# A nanobody against a GNAT-family acetyltransferase

The target is an acetyltransferase of the GNAT family from Actinomycetes, possibly a single domain of the full protein. The site combines a β-strand, its neighbouring loops and nearby helices. The binder is a nanobody, whose binding loops are called CDRs.

Target sequence: MGTSALNEEPAGASGEAFAADVALWWTTHRHTHVAFAARLRSPEIVGMAWVALLPRAPRPGATGRLSADLQSVFVLPEHRGHGIGSALVEAASEHATRLGASRVTVHSGRRAVPVYERLGFESSRQLLHRPARS

Starting nanobody: QVQLQESGGGLVQPGGSLRLSCAASGRIPNVISASWFRQAPGKEREFVATANLIIDVEFYADSVQGRFTVSRDNAKNTVYLQMNSLKPEDTAVYYCAIKQRVGPGRKPEYWGQGTQVTVSS

Predicted complex (target, then binder):
Amino acid sequence: MGTSALNEEPAGASGEAFAADVALWWTTHRHTHVAFAARLRSPEIVGMAWVALLPRAPRPGATGRLSADLQSVFVLPEHRGHGIGSALVEAASEHATRLGASRVTVHSGRRAVPVYERLGFESSRQLLHRPARS
Amino acid sequence: QVQLQESGGGLVQPGGSLRLSCAASGRIPNVISASWFRQAPGKEREFVATANLIIDVEFYADSVQGRFTVSRDNAKNTVYLQMNSLKPEDTAVYYCAIKQRVGPGRKPEYWGQGTQVTVSS
Repeated sequence: MGTSALNEEPAGASGEAFAADVALWWTTHRHTHVAFAARLRSPEIVGMAWVALLPRAPRPGATGRLSADLQSVFVLPEHRGHGIGSALVEAASEHATRLGASRVTVHSGRRAVPVYERLGFESSRQLLHRPARS
Repeated sequence: QVQLQESGGGLVQPGGSLRLSCAASGRIPNVISASWFRQAPGKEREFVATANLIIDVEFYADSVQGRFTVSRDNAKNTVYLQMNSLKPEDTAVYYCAIKQRVGPGRKPEYWGQGTQVTVSS
């Protein structure tokens, strides 16, 4: 059940409308977002993950810095529990690292935190967020 | 020491097909995944495809989705990249990489020397 704890959205709830929205959105964001699709011995996609790439402001002695944010890990319900989500996370994270990202971050659902930790993610008190309405 | 060797590259016309092979010179236990990367002149190396050999799942870059297929022959311990509907943009040196699990947190990678694929009319 390694990947069943990942925060995965149902594919069928608003899948057709959402797929059209994602396709349109992606045509304008290909320079910042890389998609990873999982397939089993067929052209049918059974899961996806995204990584967003963010060039960071330079520091003395460090220009060209890059960070990455893992987004929207999803596996079709009938394919969950087989490690597909973990494999997607690992593939997306490795790709970001090869492009020079110094870290890969994710905003995890509570149940998925142990899965990410097993894959090498660590929590940090130094990574803070501020809710928009505060 | 185990070495990876790619083969099957060459010159092909647009719309053609090639099949690349990646063979190891010896046994690599506990292989997690086998991946293909490519690098065109003057460009950075980019991801092409990966087969996760533990759960039999494949990942593809958007630029090759639907045209390339990664597969493995477990009996021969060989990984393949079938490239169909080739375009001039696919011209690059193609590299095979195999990731092994040796222990907790240790996943060394082995890389081949690359094979040239040229798509030209």

Nothing here is measured in a lab: the structures and the effect of every change are computed predictions. Residues are numbered sequentially along each chain, not by an antibody scheme. Every change is in the nanobody, and each mutant is made from and compared with the best design so far.

## CDR2 along the target's strand

Q: Is the predicted effect of Asp56→Tyr with Phe59→Ile on affinity positive, negative or null?

A: Strongly positive. Asp56 forms a salt bridge with target Arg41, whereas Tyr56 only grazes target Leu40 and Arg41. Ile59 rests on the same nonpolar target residues as Phe59: Ala38, Ala87, Leu88 and Ala91. Elsewhere, two salt bridges disappear, while framework residues Glu44 and Phe47 gain contact with target Leu99 and Ala91. The smaller isoleucine may let the nanobody settle better, but this mutant cannot divide the credit. Both changes are carried forward.

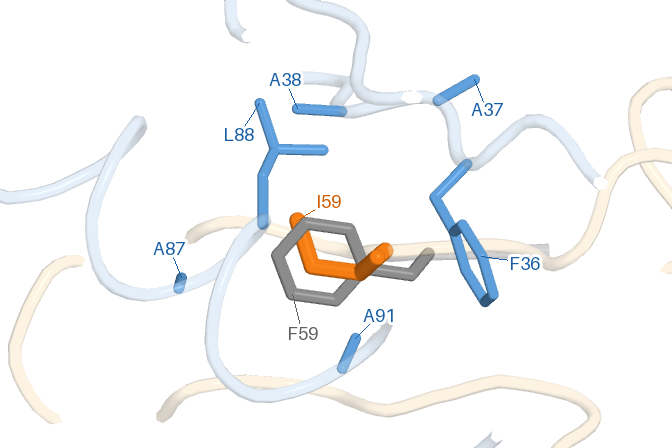
Phe59→Ile beside target Ala38, Ala87, Leu88 and Ala91, with the old side chain gray, the new one orange and the target's residues blue. Only one of the repeated predictions is pictured each time, with dashes for its possible hydrogen bonds; a bond that most other predictions lack is treated as absent in the text.

Q: With Glu58→Trp and Ile59→Phe, is the nanobody expected to bind more or less avidly?

A: Far less avidly. In the best design so far, Glu58 makes a backbone hydrogen bond with target Arg39, and Ile59 covers the nonpolar patch. The mutant has no reliable modelled position on the target. Two bulky rings may crowd the strand, though neither can be blamed alone. Both changes are dropped.

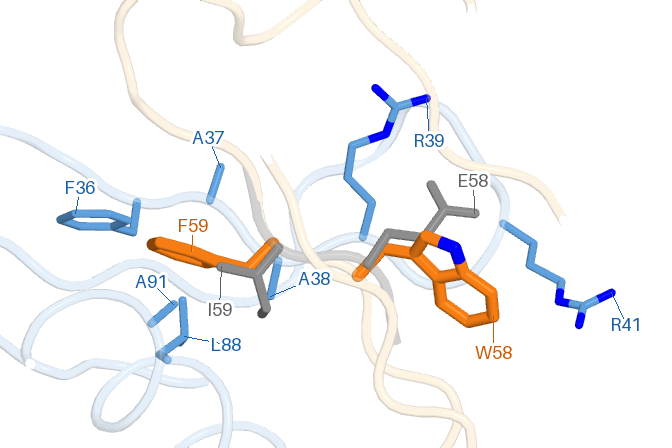
Ile59→Phe and Glu58→Trp, laid onto the earlier design's pose, with target Ala38, Arg39, Arg41, Leu88 and Ala91.

Q: In the model, does Tyr56→Gly with Ile59→Phe tighten or loosen the complex?

A: It loosens it greatly. Tyr56 has only slight contact to lose, but glycine may make the loop more flexible, and the ring returns to the patch beside target Leu88. No dependable arrangement emerges to tell these causes apart, and neither change is kept.

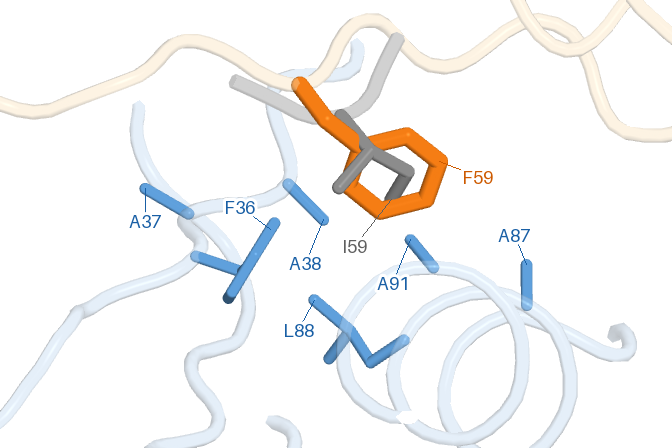
Ile59→Phe among target Ala38, Ala87, Leu88 and Ala91.

## Position 55 and CDR3

Q: Is Ile55→Leu with Glu109→Arg predicted to strengthen or weaken the complex?

A: Neither, to any clear degree. Ile55 touches target His82, Gly83 and Ile84, while Leu55 retains only Gly83. In CDR3, Glu109 pairs with target Arg98 but lies near the like-charged target Glu94. Arg109 reverses this, pairing with Glu94 and lying near Arg98. It plausibly trades one mixed situation for another, although the two changes could also offset each other. Neither is adopted.

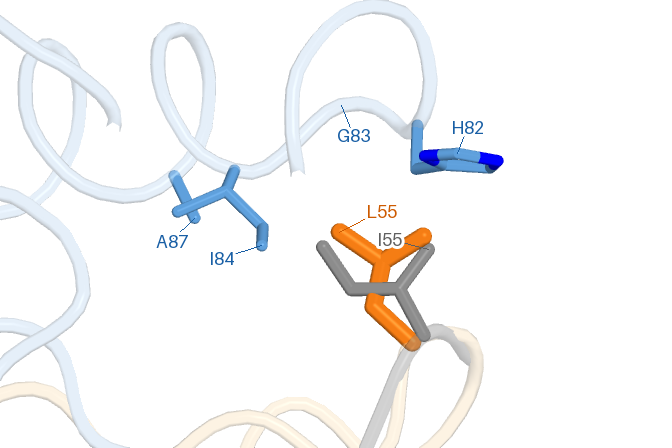
Ile55→Leu beside target His82, Gly83 and Ile84.

Q: Does Ile55→Phe with Lys107→Leu disrupt the predicted association?

A: Yes, severely. Ile55 lies against the target around Gly83, and Lys107 of CDR3 just brushes target Glu90. The mutant cannot be placed with confidence. A ring may be too large at 55, or the lost positive charge may matter. Both changes are discarded.

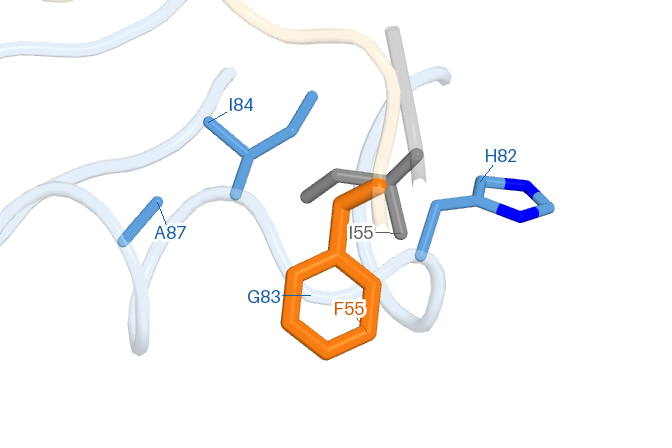
Ile55→Phe near target His82, Gly83 and Ile84.

## Along the CDR2 loop

Q: Is the computed effect of Val57→Asp on affinity positive, negative or null?

A: Strongly negative. Val57 nestles among target Ala38, Leu40 and Ile84, and with aspartate the model finds no convincing complex. The likely reason is that a carboxylate gives up its surrounding water here without gaining a charged partner. Valine stays.

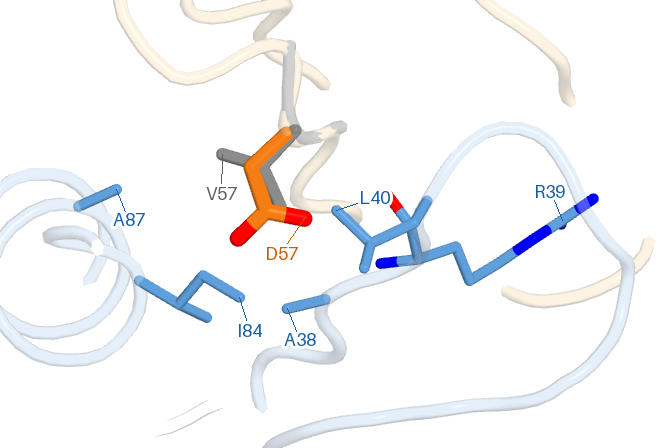
Val57→Asp, laid onto the earlier design's pose, among target Ala38, Leu40 and Ile84.

Q: Is the Asn52→Val mutant expected to bind more or less avidly?

A: Less avidly. Both side chains merely skim target Ala87, so the contacts do not explain the loss. Asparagine may help shape the loop, and it is retained.

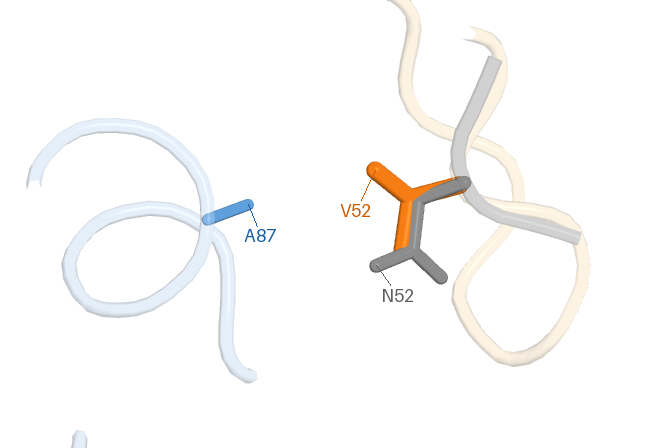
Asn52→Val beside target Ala87.

Q: Does Leu53→Val tighten or loosen the modelled complex?

A: Neither; it is about the same. Neither residue makes steady contact with the target, which probably explains why a shorter nonpolar side chain is tolerated. Leucine remains.

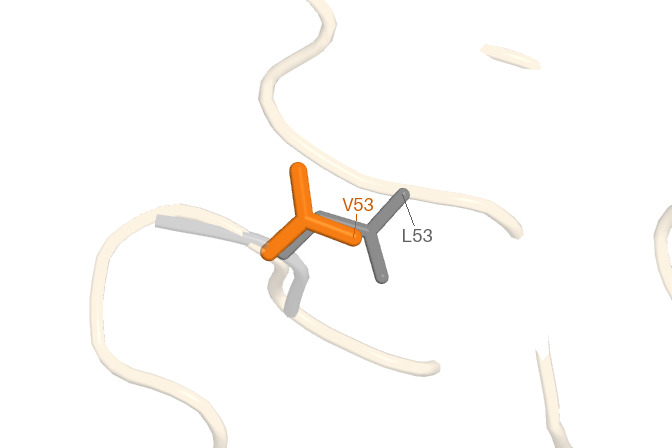
Leu53→Val, with no target residue close enough to be drawn.

Q: Is Val57→Phe predicted to strengthen or weaken the complex?

A: It weakens it greatly. Phenylalanine is nonpolar like valine, yet the mutant has no trustworthy pose. The space between target Ala38, Leu40 and Ile84 seems too small for a ring. Taken with the aspartate result, this suggests that both size and polarity matter, and Val57 is kept.

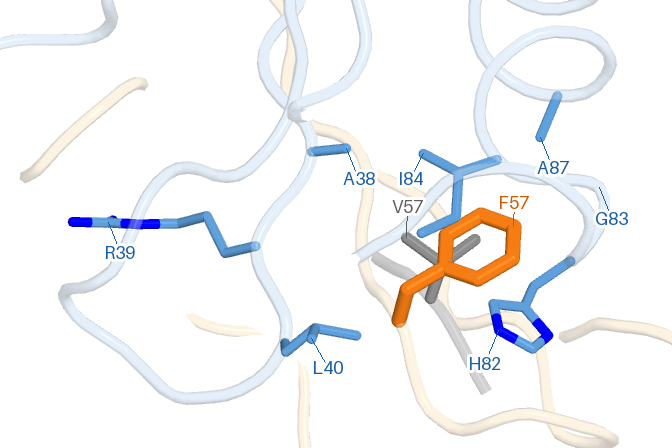
Val57→Phe among target Ala38, Leu40 and Ile84.

Q: Does Ile55→Pro disrupt the modelled association?

A: No, it promotes it. Pro55 keeps contact with target His82 and Gly83 but gives up Ile84, while the nanobody's Asn52 now rests against target Ala87. Since position 55 itself touches less, the gain may come from a compact residue letting the loop sit better. Pro55 joins the best design so far.

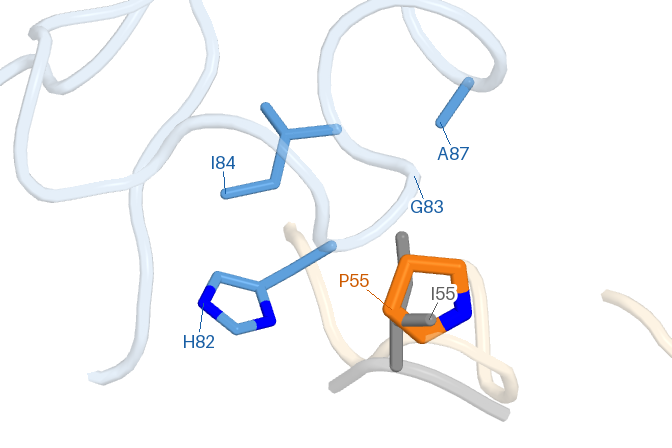
Ile55→Pro beside target His82, Gly83, Ile84 and Ala87.

## The nonpolar patch and its rim

Q: Is the predicted effect of Ile59→Arg on affinity positive, negative or null?

A: Strongly negative. Ile59 here contacts target Phe36, Ala87, Leu88 and Ala91, and the arginine mutant has no credible placement. A long, charged side chain probably suits neither the size nor the chemistry of this patch. Isoleucine stays.

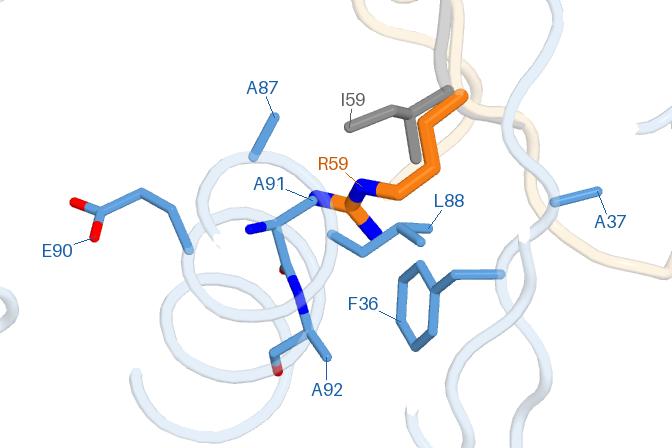
Ile59→Arg, laid onto the earlier design's pose, near target Phe36, Ala87, Leu88 and Ala91.

Q: With Pro55 in place, is a Val57→Asp mutant expected to bind more or less avidly?

A: Far less avidly. Val57 still sits against target Ala38, Leu40 and Ile84, and aspartate again leaves the pose uncertain. The proline evidently does not make a charge acceptable here, so the change is dropped.

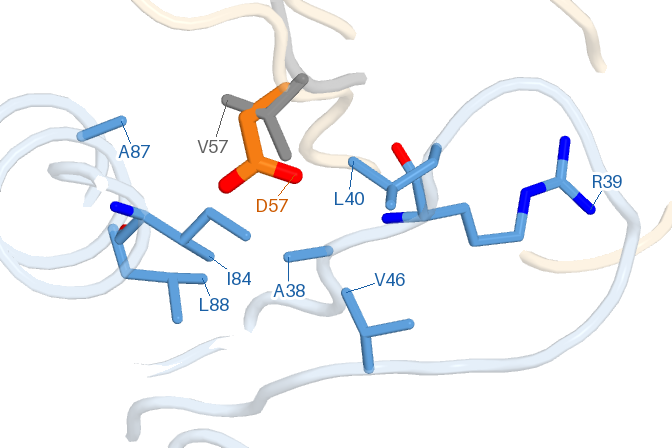
Val57→Asp, laid onto the earlier design's pose, with target Ala38, Leu40, Ile84 and Leu88.

Q: In the model, does Pro55→Ala tighten or loosen the complex?

A: Neither, appreciably. Ala55 touches target Gly83 but loses His82. Two salt bridges also vanish, from nanobody Glu58 to target Arg39 and from nanobody Lys99 to target Glu90, at no clear cost. That alanine matches proline suggests small size counts for more than proline's rigid ring. Pro55 is retained.

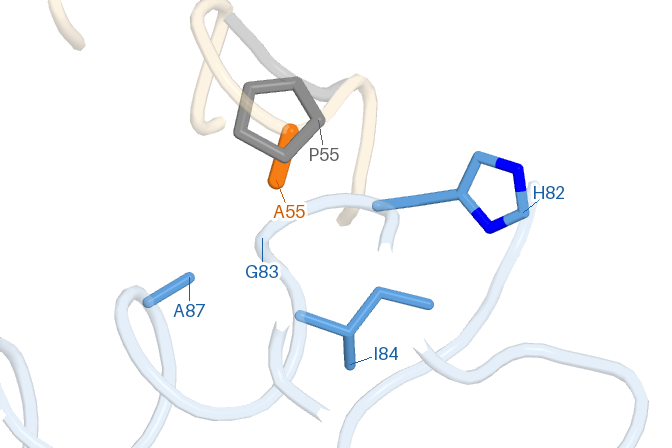
Pro55→Ala beside target His82 and Gly83.

## The strand edge

Q: Is Glu58→Lys predicted to strengthen or weaken the complex?

A: It weakens it. Glu58 makes both a backbone hydrogen bond and a salt bridge with target Arg39, and Lys58 keeps only the backbone bond. The nanobody's Asn52 contact with target Ala87 and its Lys99 bridge to target Glu90 also go. An acidic side chain probably suits this arginine-bearing edge better than a basic one. Glutamate stays.

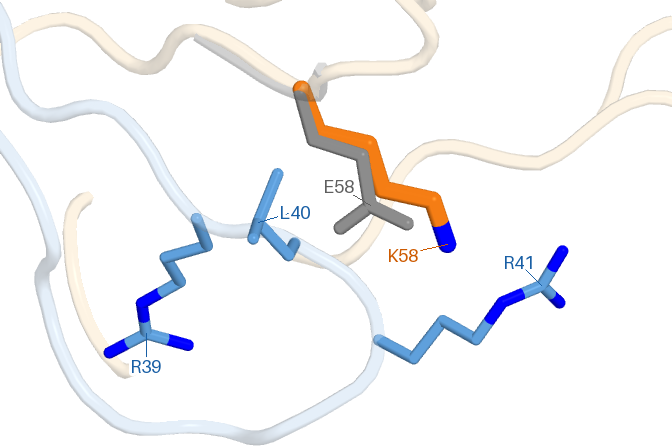
Glu58→Lys beside target Arg39, Leu40 and Arg41.

Q: Does Tyr56→Gly with Glu58→Asn disrupt the predicted association?

A: Yes. Tyr56 now lies against target Arg41, whereas Gly56 only grazes target Leu40. Asn58 preserves the backbone bond to target Arg39 but not the salt bridge. Nanobody Pro55 gains contact with target Ile84, while Asn52 slips off target Ala87. Either change could account for the decline, and neither is kept.

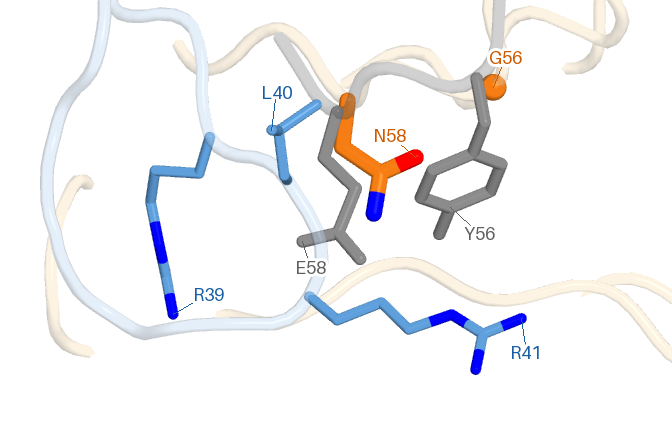
Glu58→Asn and Tyr56→Gly near target Arg39, Leu40 and Arg41.

## Facing the target's helix

Q: Is the computed effect of Glu109→Leu on affinity positive, negative or null?

A: Positive. Glu109 bridges to target Arg98 but sits close to target Glu94. Leu109 gives up the bridge and rests against Glu94, while nanobody Ile59 loses contact with target Phe36. Glutamate and arginine at 109 each meet a like charge, so an uncharged side chain plausibly gains by avoiding repulsion from either neighbour. Leu109 is carried forward.

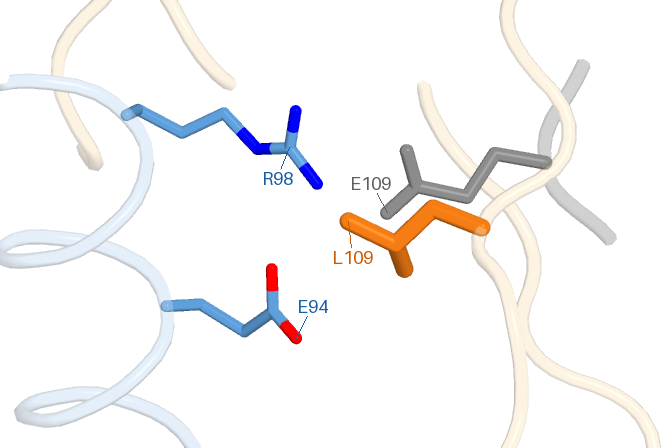
Glu109→Leu beside target Glu94 and Arg98.

Q: Is a mutant with Ile59→Phe alone expected to bind more or less avidly?

A: Far less avidly. Phe59 touches the same target residues as Ile59, namely Ala38, Ala87, Leu88 and Ala91, but the surroundings shift. Nanobody Glu44, Phe47 and Asn52 lose their contacts with target Leu99, Ala91 and Ala87, respectively. New polar contacts, from nanobody Phe68 to target Arg39 and from nanobody Lys107 to target Glu90, do not compensate. The ring may prop the surfaces apart. This isolated change also suggests that position 59 contributes to the earlier paired results. Ile59 stays.

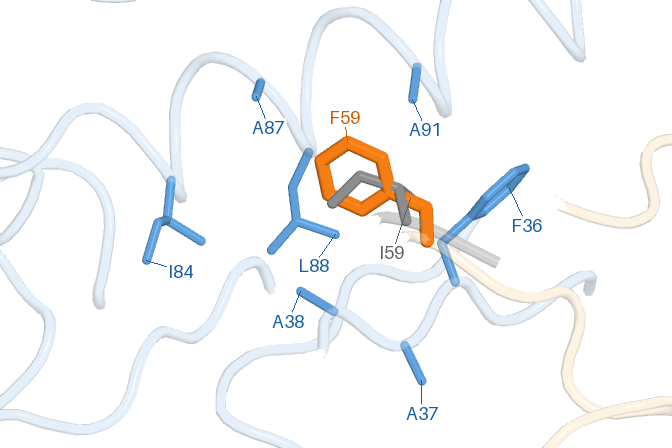
Ile59→Phe among target Ala38, Ala87, Leu88 and Ala91.

## What this target wants

The best design overall carries Ile55→Pro, Asp56→Tyr, Phe59→Ile and Glu109→Leu. Its interface is modelled with confidence, and it is predicted to bind far better than the starting nanobody.

Final nanobody: QVQLQESGGGLVQPGGSLRLSCAASGRIPNVISASWFRQAPGKEREFVATANLIPYVEIYADSVQGRFTVSRDNAKNTVYLQMNSLKPEDTAVYYCAIKQRVGPGRKPLYWGQGTQVTVSS

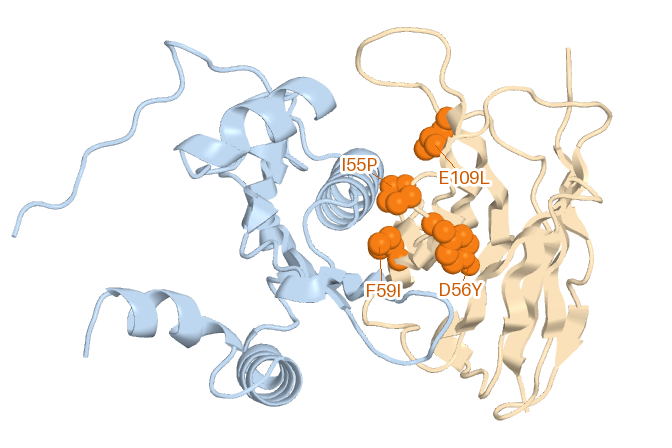
The whole final complex, with the target pale blue, the nanobody pale orange and side chains that differ from the start as orange spheres.

The predictions favor a CDR2 anchored by modest nonpolar side chains: valine at 57 against target Ala38, Leu40 and Ile84, and isoleucine at 59 against target Ala38, Ala87, Leu88 and Ala91. Between them, they favor glutamate at 58, which meets target Arg39 through both backbone and side chain. Framework residues extend the interface, with Tyr60 and Asp62 hydrogen-bonding to the target's strand, and Phe37, Phe47 and Trp111 lying against its helix.

Around this core, the predictions favor proline or alanine at 55, asparagine over valine at 52, and uncharged leucine at 109, near target Glu94 and Arg98. Tyrosine at 56 is compatible with the site, though its contribution is never isolated. Above all, they argue against charges or aromatic rings at 57 and 59, and, less strongly, against lysine at 58.